# Minibinder variants against a DUF2188 domain-containing protein

Target, a DUF2188 domain-containing protein from Pseudomonadaceae: MMSKITVVRFPNGSWSTGGPVSSPDYELCEVYVVPFKTEADARKQAQAARRRLASKSLPLPTQHAPFIHPALAS

Starting binder: PSIDEVINSPAYQEDWNDYSPEQQKILKKYLKLYKRTGDKKLAMKKLKKAIGGKFSASDNEFMESFFADAVDELAAQ

Predicted structure:
Amino acid sequence: MMSKITVVRFPNGSWSTGGPVSSPDYELCEVYVVPFKTEADARKQAQAARRRLASKSLPLPTQHAPFIHPALAS
Amino acid sequence: PSIDEVINSPAYQEDWNDYSPEQQKILKKYLKLYKRTGDKKLAMKKLKKAIGGKFSASDNEFMESFFADAVDELAAQ
């Protein structure tokens, strides 16, 4: 069973979890959809994804092109 | 690049700052071991032993992932 959660990073660098990907509050956020075990684990998964994208100079995910963890993309 | 250059780089710095001082000391210790030996497998094995039983499974996975990525960054030069 694979639950998922939305993790967002606001422009000021703060992280939040929950809410729909389409939330108007997330218009300027980086948006990550990851497997849910705990909120702390989900935030750490999003942080690792961000680190890898940034280290490769790849675009950071947005509300309209969110990161979808490979385990969820089937 | 040096260890400090990698862990303080924009891609790694936020994650690095989330670790406790103890976690940071352990990560640096085994990054230094990698730099001295060139042996990623040895350094990762010792890291896993050092953190086993000390932190949550989530913390261990995050530390191991950070370590693996940082080693790969150090090796890319």

Every structure and outcome below comes from a computed prediction of how the two chains meet, and none is measured.

## The binder's loop and helix 2

With the starting binder as the baseline, what does the loop mutation A11D do?

The variant ranks worse and is dropped. The binder's A11 rests against the target's A54 and S55, whereas with aspartate the prediction cannot place the binder reliably. A plausible reason is that these small, uncharged neighbours suit a methyl group and offer a carboxylate little in return for the water it must shed.

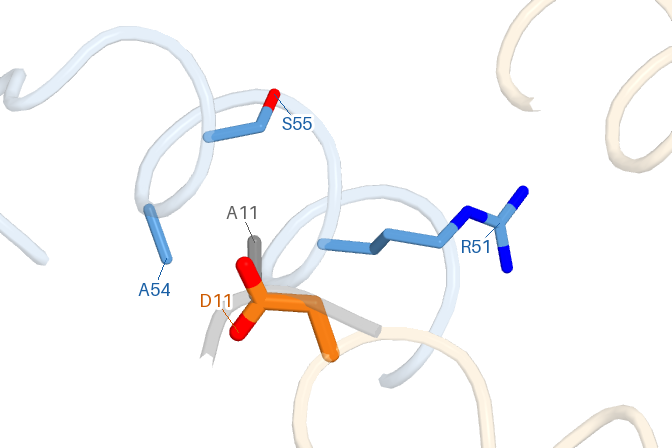
A11D near the target's R51, A54 and S55, with the old side chain in gray, the new one in orange and target residues in blue. Each close-up shows one of several predicted models, with close polar atoms joined by dashes; the text counts only contacts that most of the models share.

How does the binder fare with A11Y in the loop and E14Y in helix 2?

It ranks far worse, so the baseline stays. The binder's E14 forms salt bridges with the target's R9 and R50 and a hydrogen bond to its W15. Tyrosine cannot replace that charge, and at position 11 it adds considerable bulk. No dependable binding arrangement emerges, and either mutation could be responsible.

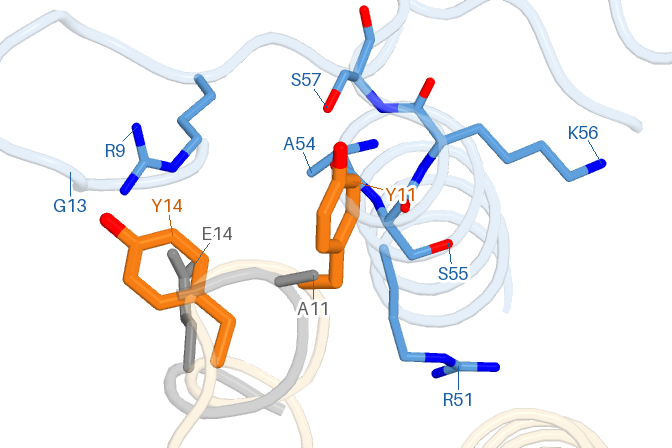
E14Y and A11Y laid onto the earlier design's pose, near the target's R9, G13, R51, A54 and S55.

What follows from Y12T, in helix 2?

This variant ranks far worse and is discarded. The binder's Y12 lies against the target's R51, and with threonine the pose becomes uncertain. An aromatic ring offers a broad surface for arginine's long chain and flat charged tip, which short, branched threonine probably cannot match.

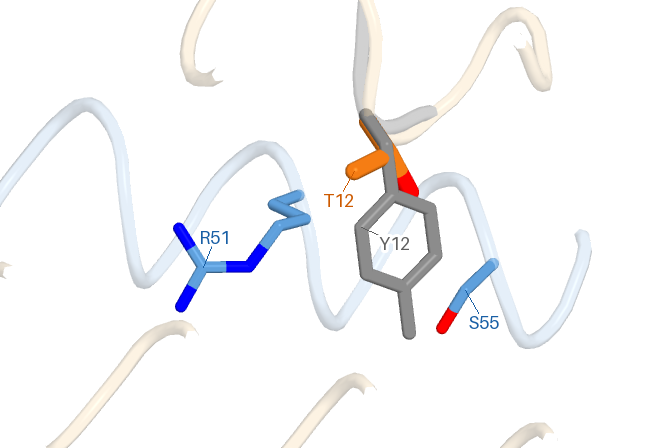
Y12T beside the target's R51 and S55.

Further along helix 2, what is the effect of D18E?

The variant ranks better and becomes the baseline. Like the aspartate it replaces, E18 makes a salt bridge with the target's R43 and a hydrogen bond to its Q47. Elsewhere, the binder's S58 switches its hydrogen bond from the target's D41 to K44. The extra methylene may let the same contacts form more comfortably, though the contacts alone do not settle why it helps.

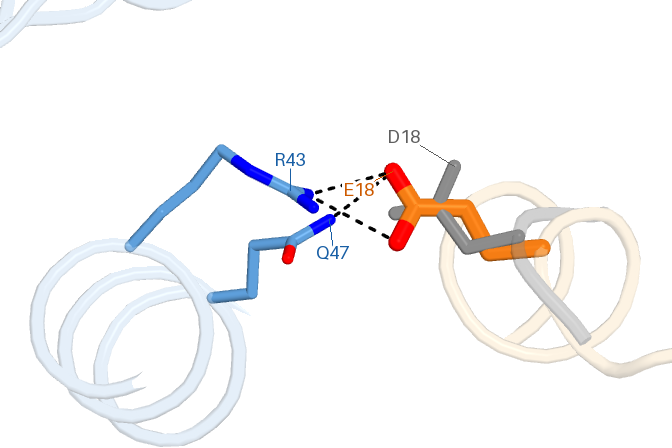
D18E with the target's R43 and Q47.

## Helix 5, with the loop and helix 4

What happens when helix 5 takes both S58K and D69E?

The pair ranks far worse, and neither is kept. In the baseline, the binder's S58 hydrogen-bonds to the target's K44, and its D69 forms salt bridges with the target's R51 and R52. The variant has no trustworthy pose. The new lysine might repel K44, or the longer acid might fit the arginines poorly, but these possibilities cannot be separated.

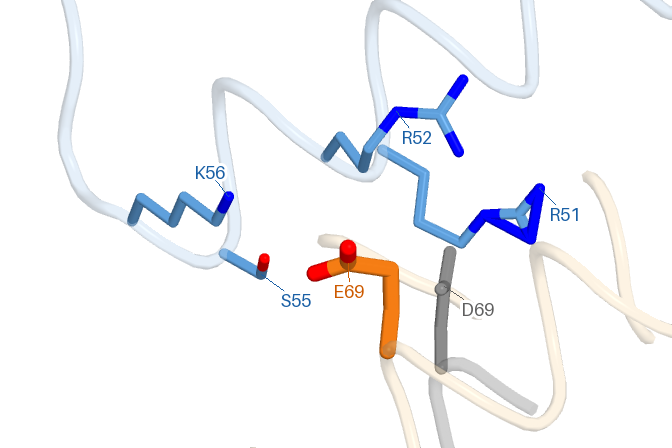
D69E near the target's R51, R52, S55 and K56.

How does F66E, also in helix 5, compare with the baseline?

It ranks far worse and is set aside. The binder's F66 presses against the target's R51. Glutamate might seem a natural partner for arginine, yet with it the binder's placement becomes unreliable. This suggests that position 66 needs to supply a packing surface, since R51 already has acidic partners in the binder's D15 and D69.

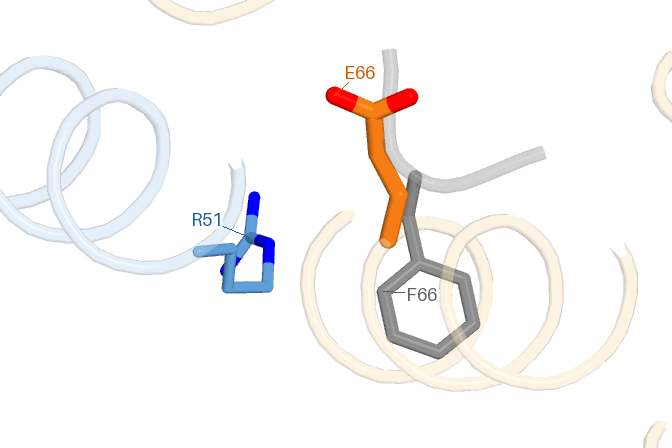
F66E next to the target's R51.

What comes of combining A11I in the loop with K46E in helix 4?

The combination ranks worse, leaving the baseline in place. I11 touches the target's R51 and A54, where alanine touches A54 and S55. The binder's E18 loses its hydrogen bond to the target's Q47, and its S58 switches back from the target's K44 to D41. Binder position 46 makes no lasting target contact with either side chain. Isoleucine's bulk may shift the interface, but an indirect effect of the charge reversal is also possible.

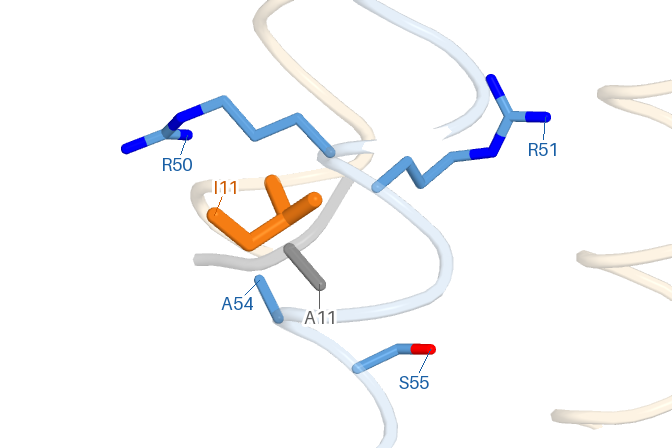
A11I among the target's R50, R51, A54 and S55.

Back in helix 5, what does F62V do?

The result ranks far worse, and valine is not adopted. The binder's F62 lies across the target's K44 and Q47, while the valine variant cannot be positioned with confidence. Valine probably reaches too little of that surface, and it has no polar group with which to compensate.

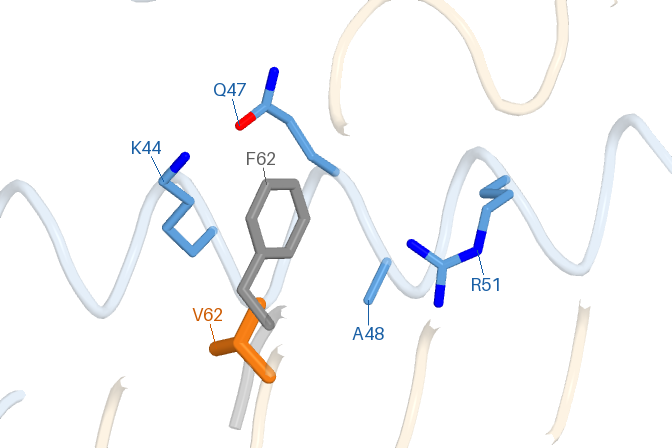
F62V facing the target's K44, Q47, A48 and R51.

Where does F66Y rank?

It comes out about level, so the baseline keeps F66. Tyrosine sits against the target's R51 just as phenylalanine does. Taken with F66E, this suggests that the ring is the useful feature and that an added hydroxyl makes little difference.

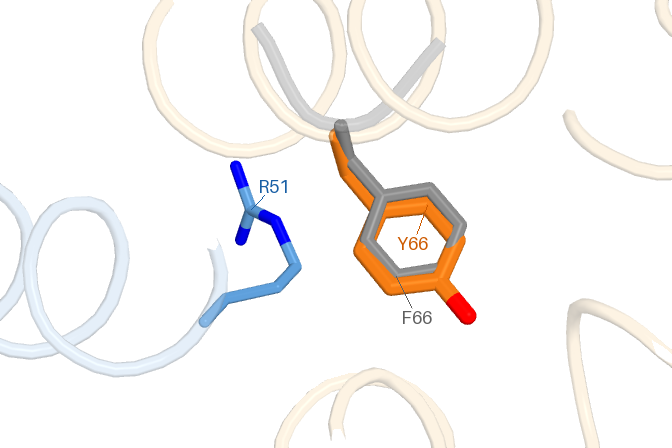
F66Y beside the target's R51.

And what of S65Y, one residue earlier?

This mutation ranks worse and is dropped. The binder's S65 hydrogen-bonds to the target's R51, whereas tyrosine only grazes Q45, R51 and R52. The target's K44 loses its bonds to the binder's S58 and D59 and pairs with E18, while the binder's F62 moves from the target's Q47 to D41 and Q45. The large ring seems to displace helix 5.

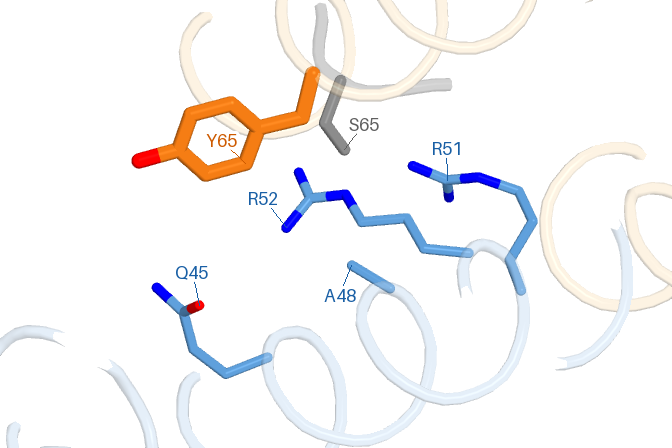
S65Y near the target's Q45, A48, R51 and R52.

How does the design respond to D69T in helix 5?

It ranks far worse, so D69 stays. This binder aspartate pairs with the target's R51 and R52 and also rests against R52. Threonine is similar in size but neutral, and leaves the modelled pose in doubt. The negative charge is therefore likely to matter here.

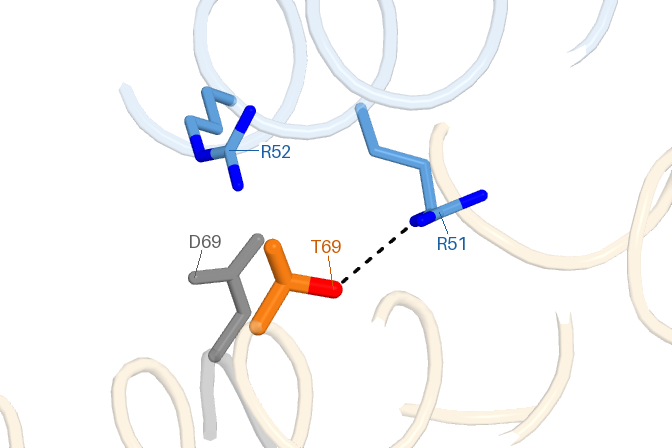
D69T with the target's R51 and R52.

## The target-facing sides of helices 2 and 5

What do E14Q in helix 2 and S65D in helix 5 do together?

They rank worse and are not carried forward. The binder's Q14 gives up glutamate's contacts with the target's R9, R50 and W15, and instead hydrogen-bonds to the backbone of its G13. The binder's D65 only brushes the target's R51 and R52, losing serine's hydrogen bonding. Either loss could explain the result, and placing an acid near arginines evidently does not guarantee a salt bridge.

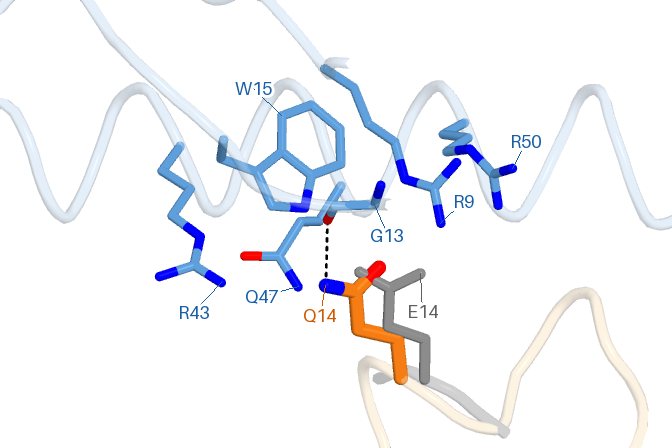
E14Q near the target's R9, G13, W15 and R50.

What is the outcome of S58V with E61K, both in helix 5?

The variant ranks better, and both mutations enter the baseline. V58 trades serine's hydrogen bond for packing against the target's D41 and K44. The binder's E61 sits near the like-charged D41, whereas K61 makes only glancing contact with it. The target's K44 also changes salt-bridge partner from the binder's D59 to E18. Relief of repulsion and added packing are both plausible causes, and neither is tested alone.

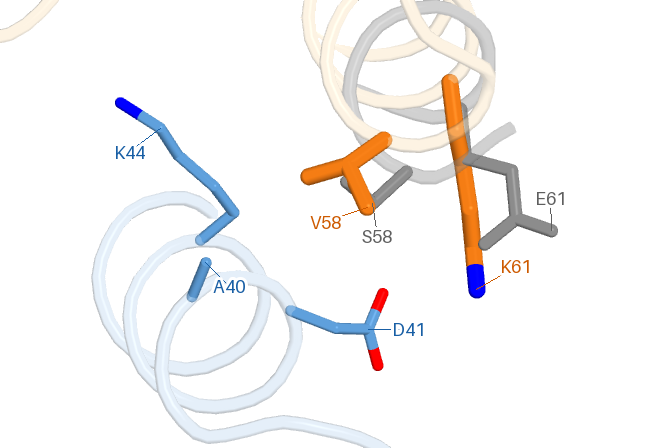
S58V and E61K with the target's A40, D41 and K44.

On this baseline, how does F62D fare?

It ranks better and is carried forward. The binder's D62 loses the ring's contact with the target's Q47, but still lies against K44 and adds a salt bridge to it. The binder's S65 gains a hydrogen bond to the target's R52. Against that, binder residues E14, D15 and V58 lose contacts with the target's W15, Q47 and K44, respectively. Charge pairing may repay the loss of the ring as valine could not, although F62V is tested on an earlier baseline.

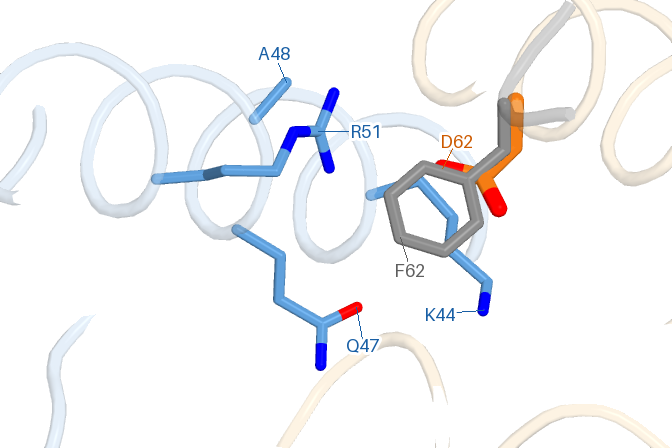
F62D facing the target's K44, Q47, A48 and R51.

## Around the target's R51 and D41

What happens with A11G in the loop and K61E in helix 5?

The pair ranks worse, and the baseline holds. Lacking alanine's methyl group, G11 merely skims the target's R51 and A54, while the binder's Y12 gains contact with S55. In the current baseline, the binder's K61 forms a salt bridge with the target's D41, despite lying near its K37; E61 puts an acid beside D41 again. Lost packing, renewed repulsion or both may be at work.

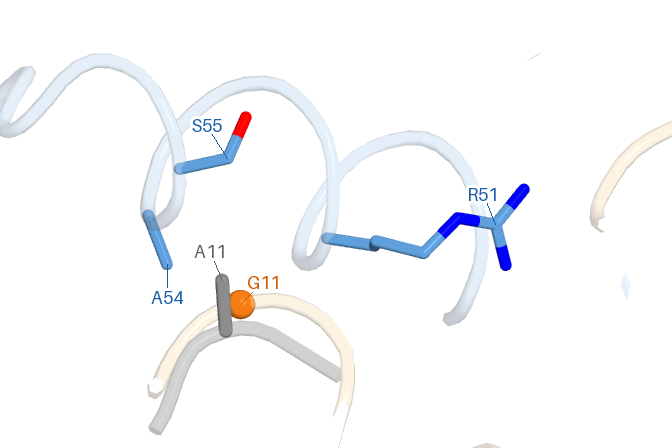
A11G near the target's R51, A54 and S55.

What does D15H do in helix 2?

The variant ranks far worse and is discarded. The binder's D15 forms a salt bridge with the target's R51. Histidine hydrogen-bonds to R51 and leans on the target's Q47, and the binder's D69 gains packing against R51. Because histidine is mostly neutral, the likely lesson is that these contacts cannot replace a charge pair.

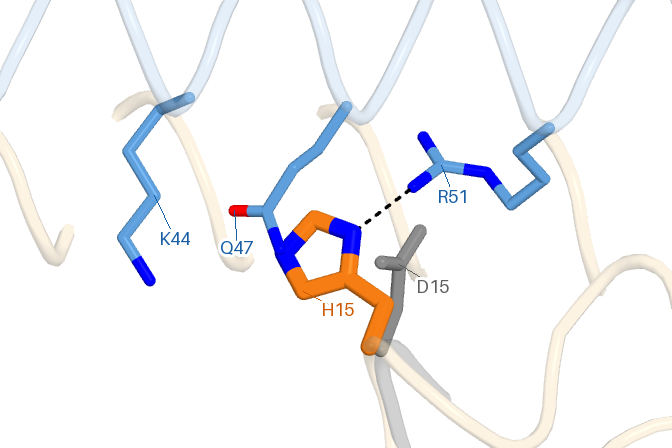
D15H with the target's K44, Q47 and R51.

How do A11Q in the loop and V58I in helix 5 compare with the baseline?

Together they rank far worse, so neither stays. Q11 contacts the target's R51 and hydrogen-bonds to S55, while I58 keeps valine's contact with the target's D41 but loses A40. The binder's E14 gains hydrogen bonds to the target's W15 and Q47 but loses its salt bridge to R50. The binder's K61 also loses its bridge to D41, and its F66 comes away from R51. One or both larger side chains may push the binder out of register.

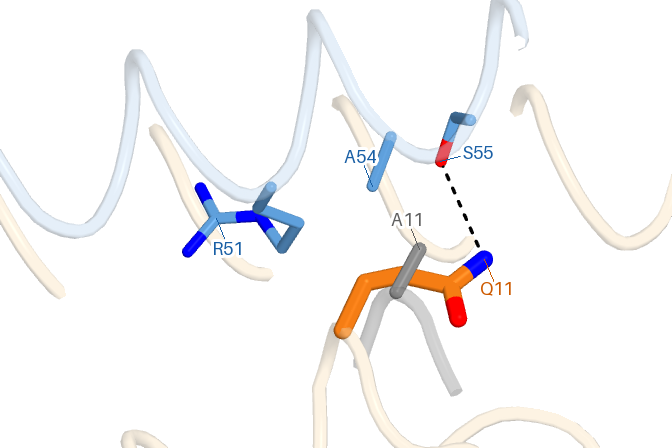
A11Q beside the target's R51, A54 and S55.

What does S65Y do now that helix 5 carries V58, K61 and D62?

Here it ranks far worse and is again dropped. The binder's S65 now hydrogen-bonds to both R51 and R52 of the target, and tyrosine scarcely contacts either. The binder's E14 regains its bond to the target's W15, but that does not compensate. The penalty may be larger this time because serine now engages R52 as well.

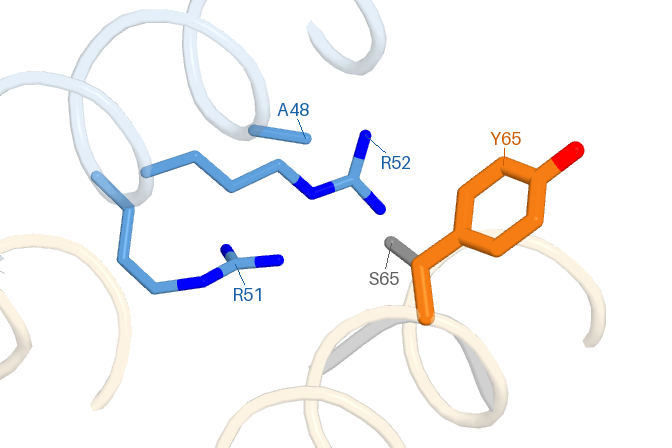
S65Y near the target's A48, R51 and R52.

## The whole interface

The best design carries D18E, S58V, E61K and F62D. It ranks far better than the starting binder, and its interface is predicted with confidence.

Final binder: PSIDEVINSPAYQEDWNEYSPEQQKILKKYLKLYKRTGDKKLAMKKLKKAIGGKFSAVDNKDMESFFADAVDELAAQ

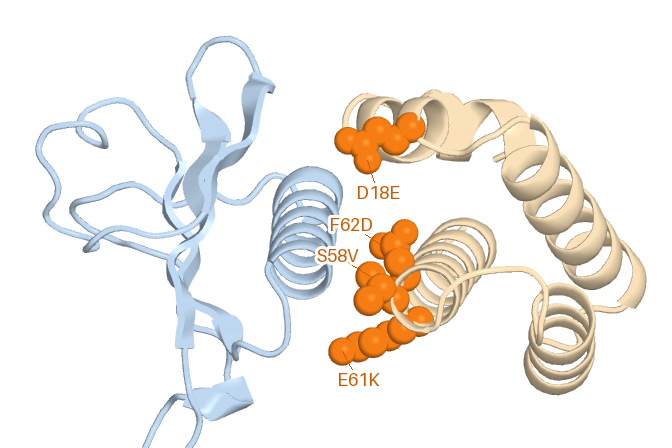
The final complex, with the target in pale blue, the binder in pale orange and side chains that differ from the start as orange spheres.

The predictions favor a binder that meets this positively charged surface with well-placed acids. The binder's E14 pairs with the target's R9 and R50, D15 with R51, E18 with R43 and K44, D62 with K44, and D69 with R51 and R52. Glutamate is preferred to aspartate at position 18, and the neutral replacements tried at 15 and 69 rank far worse.

The target's R51 also appears to want aromatic packing from binder positions 12 and 66, with phenylalanine or tyrosine serving at 66, and a small hydrogen-bonding serine at 65. Alanine remains the choice at binder position 11, though most alternatives come paired with another mutation. Near the target's D41, the binder's V58 and K61 are favored as a pair.

The predictions disfavor adding acid indiscriminately, as at binder positions 11 and 66. They also argue against losing the ring at 12, placing a bulky ring at 65, or shrinking position 62 without giving the target's K44 a charged partner.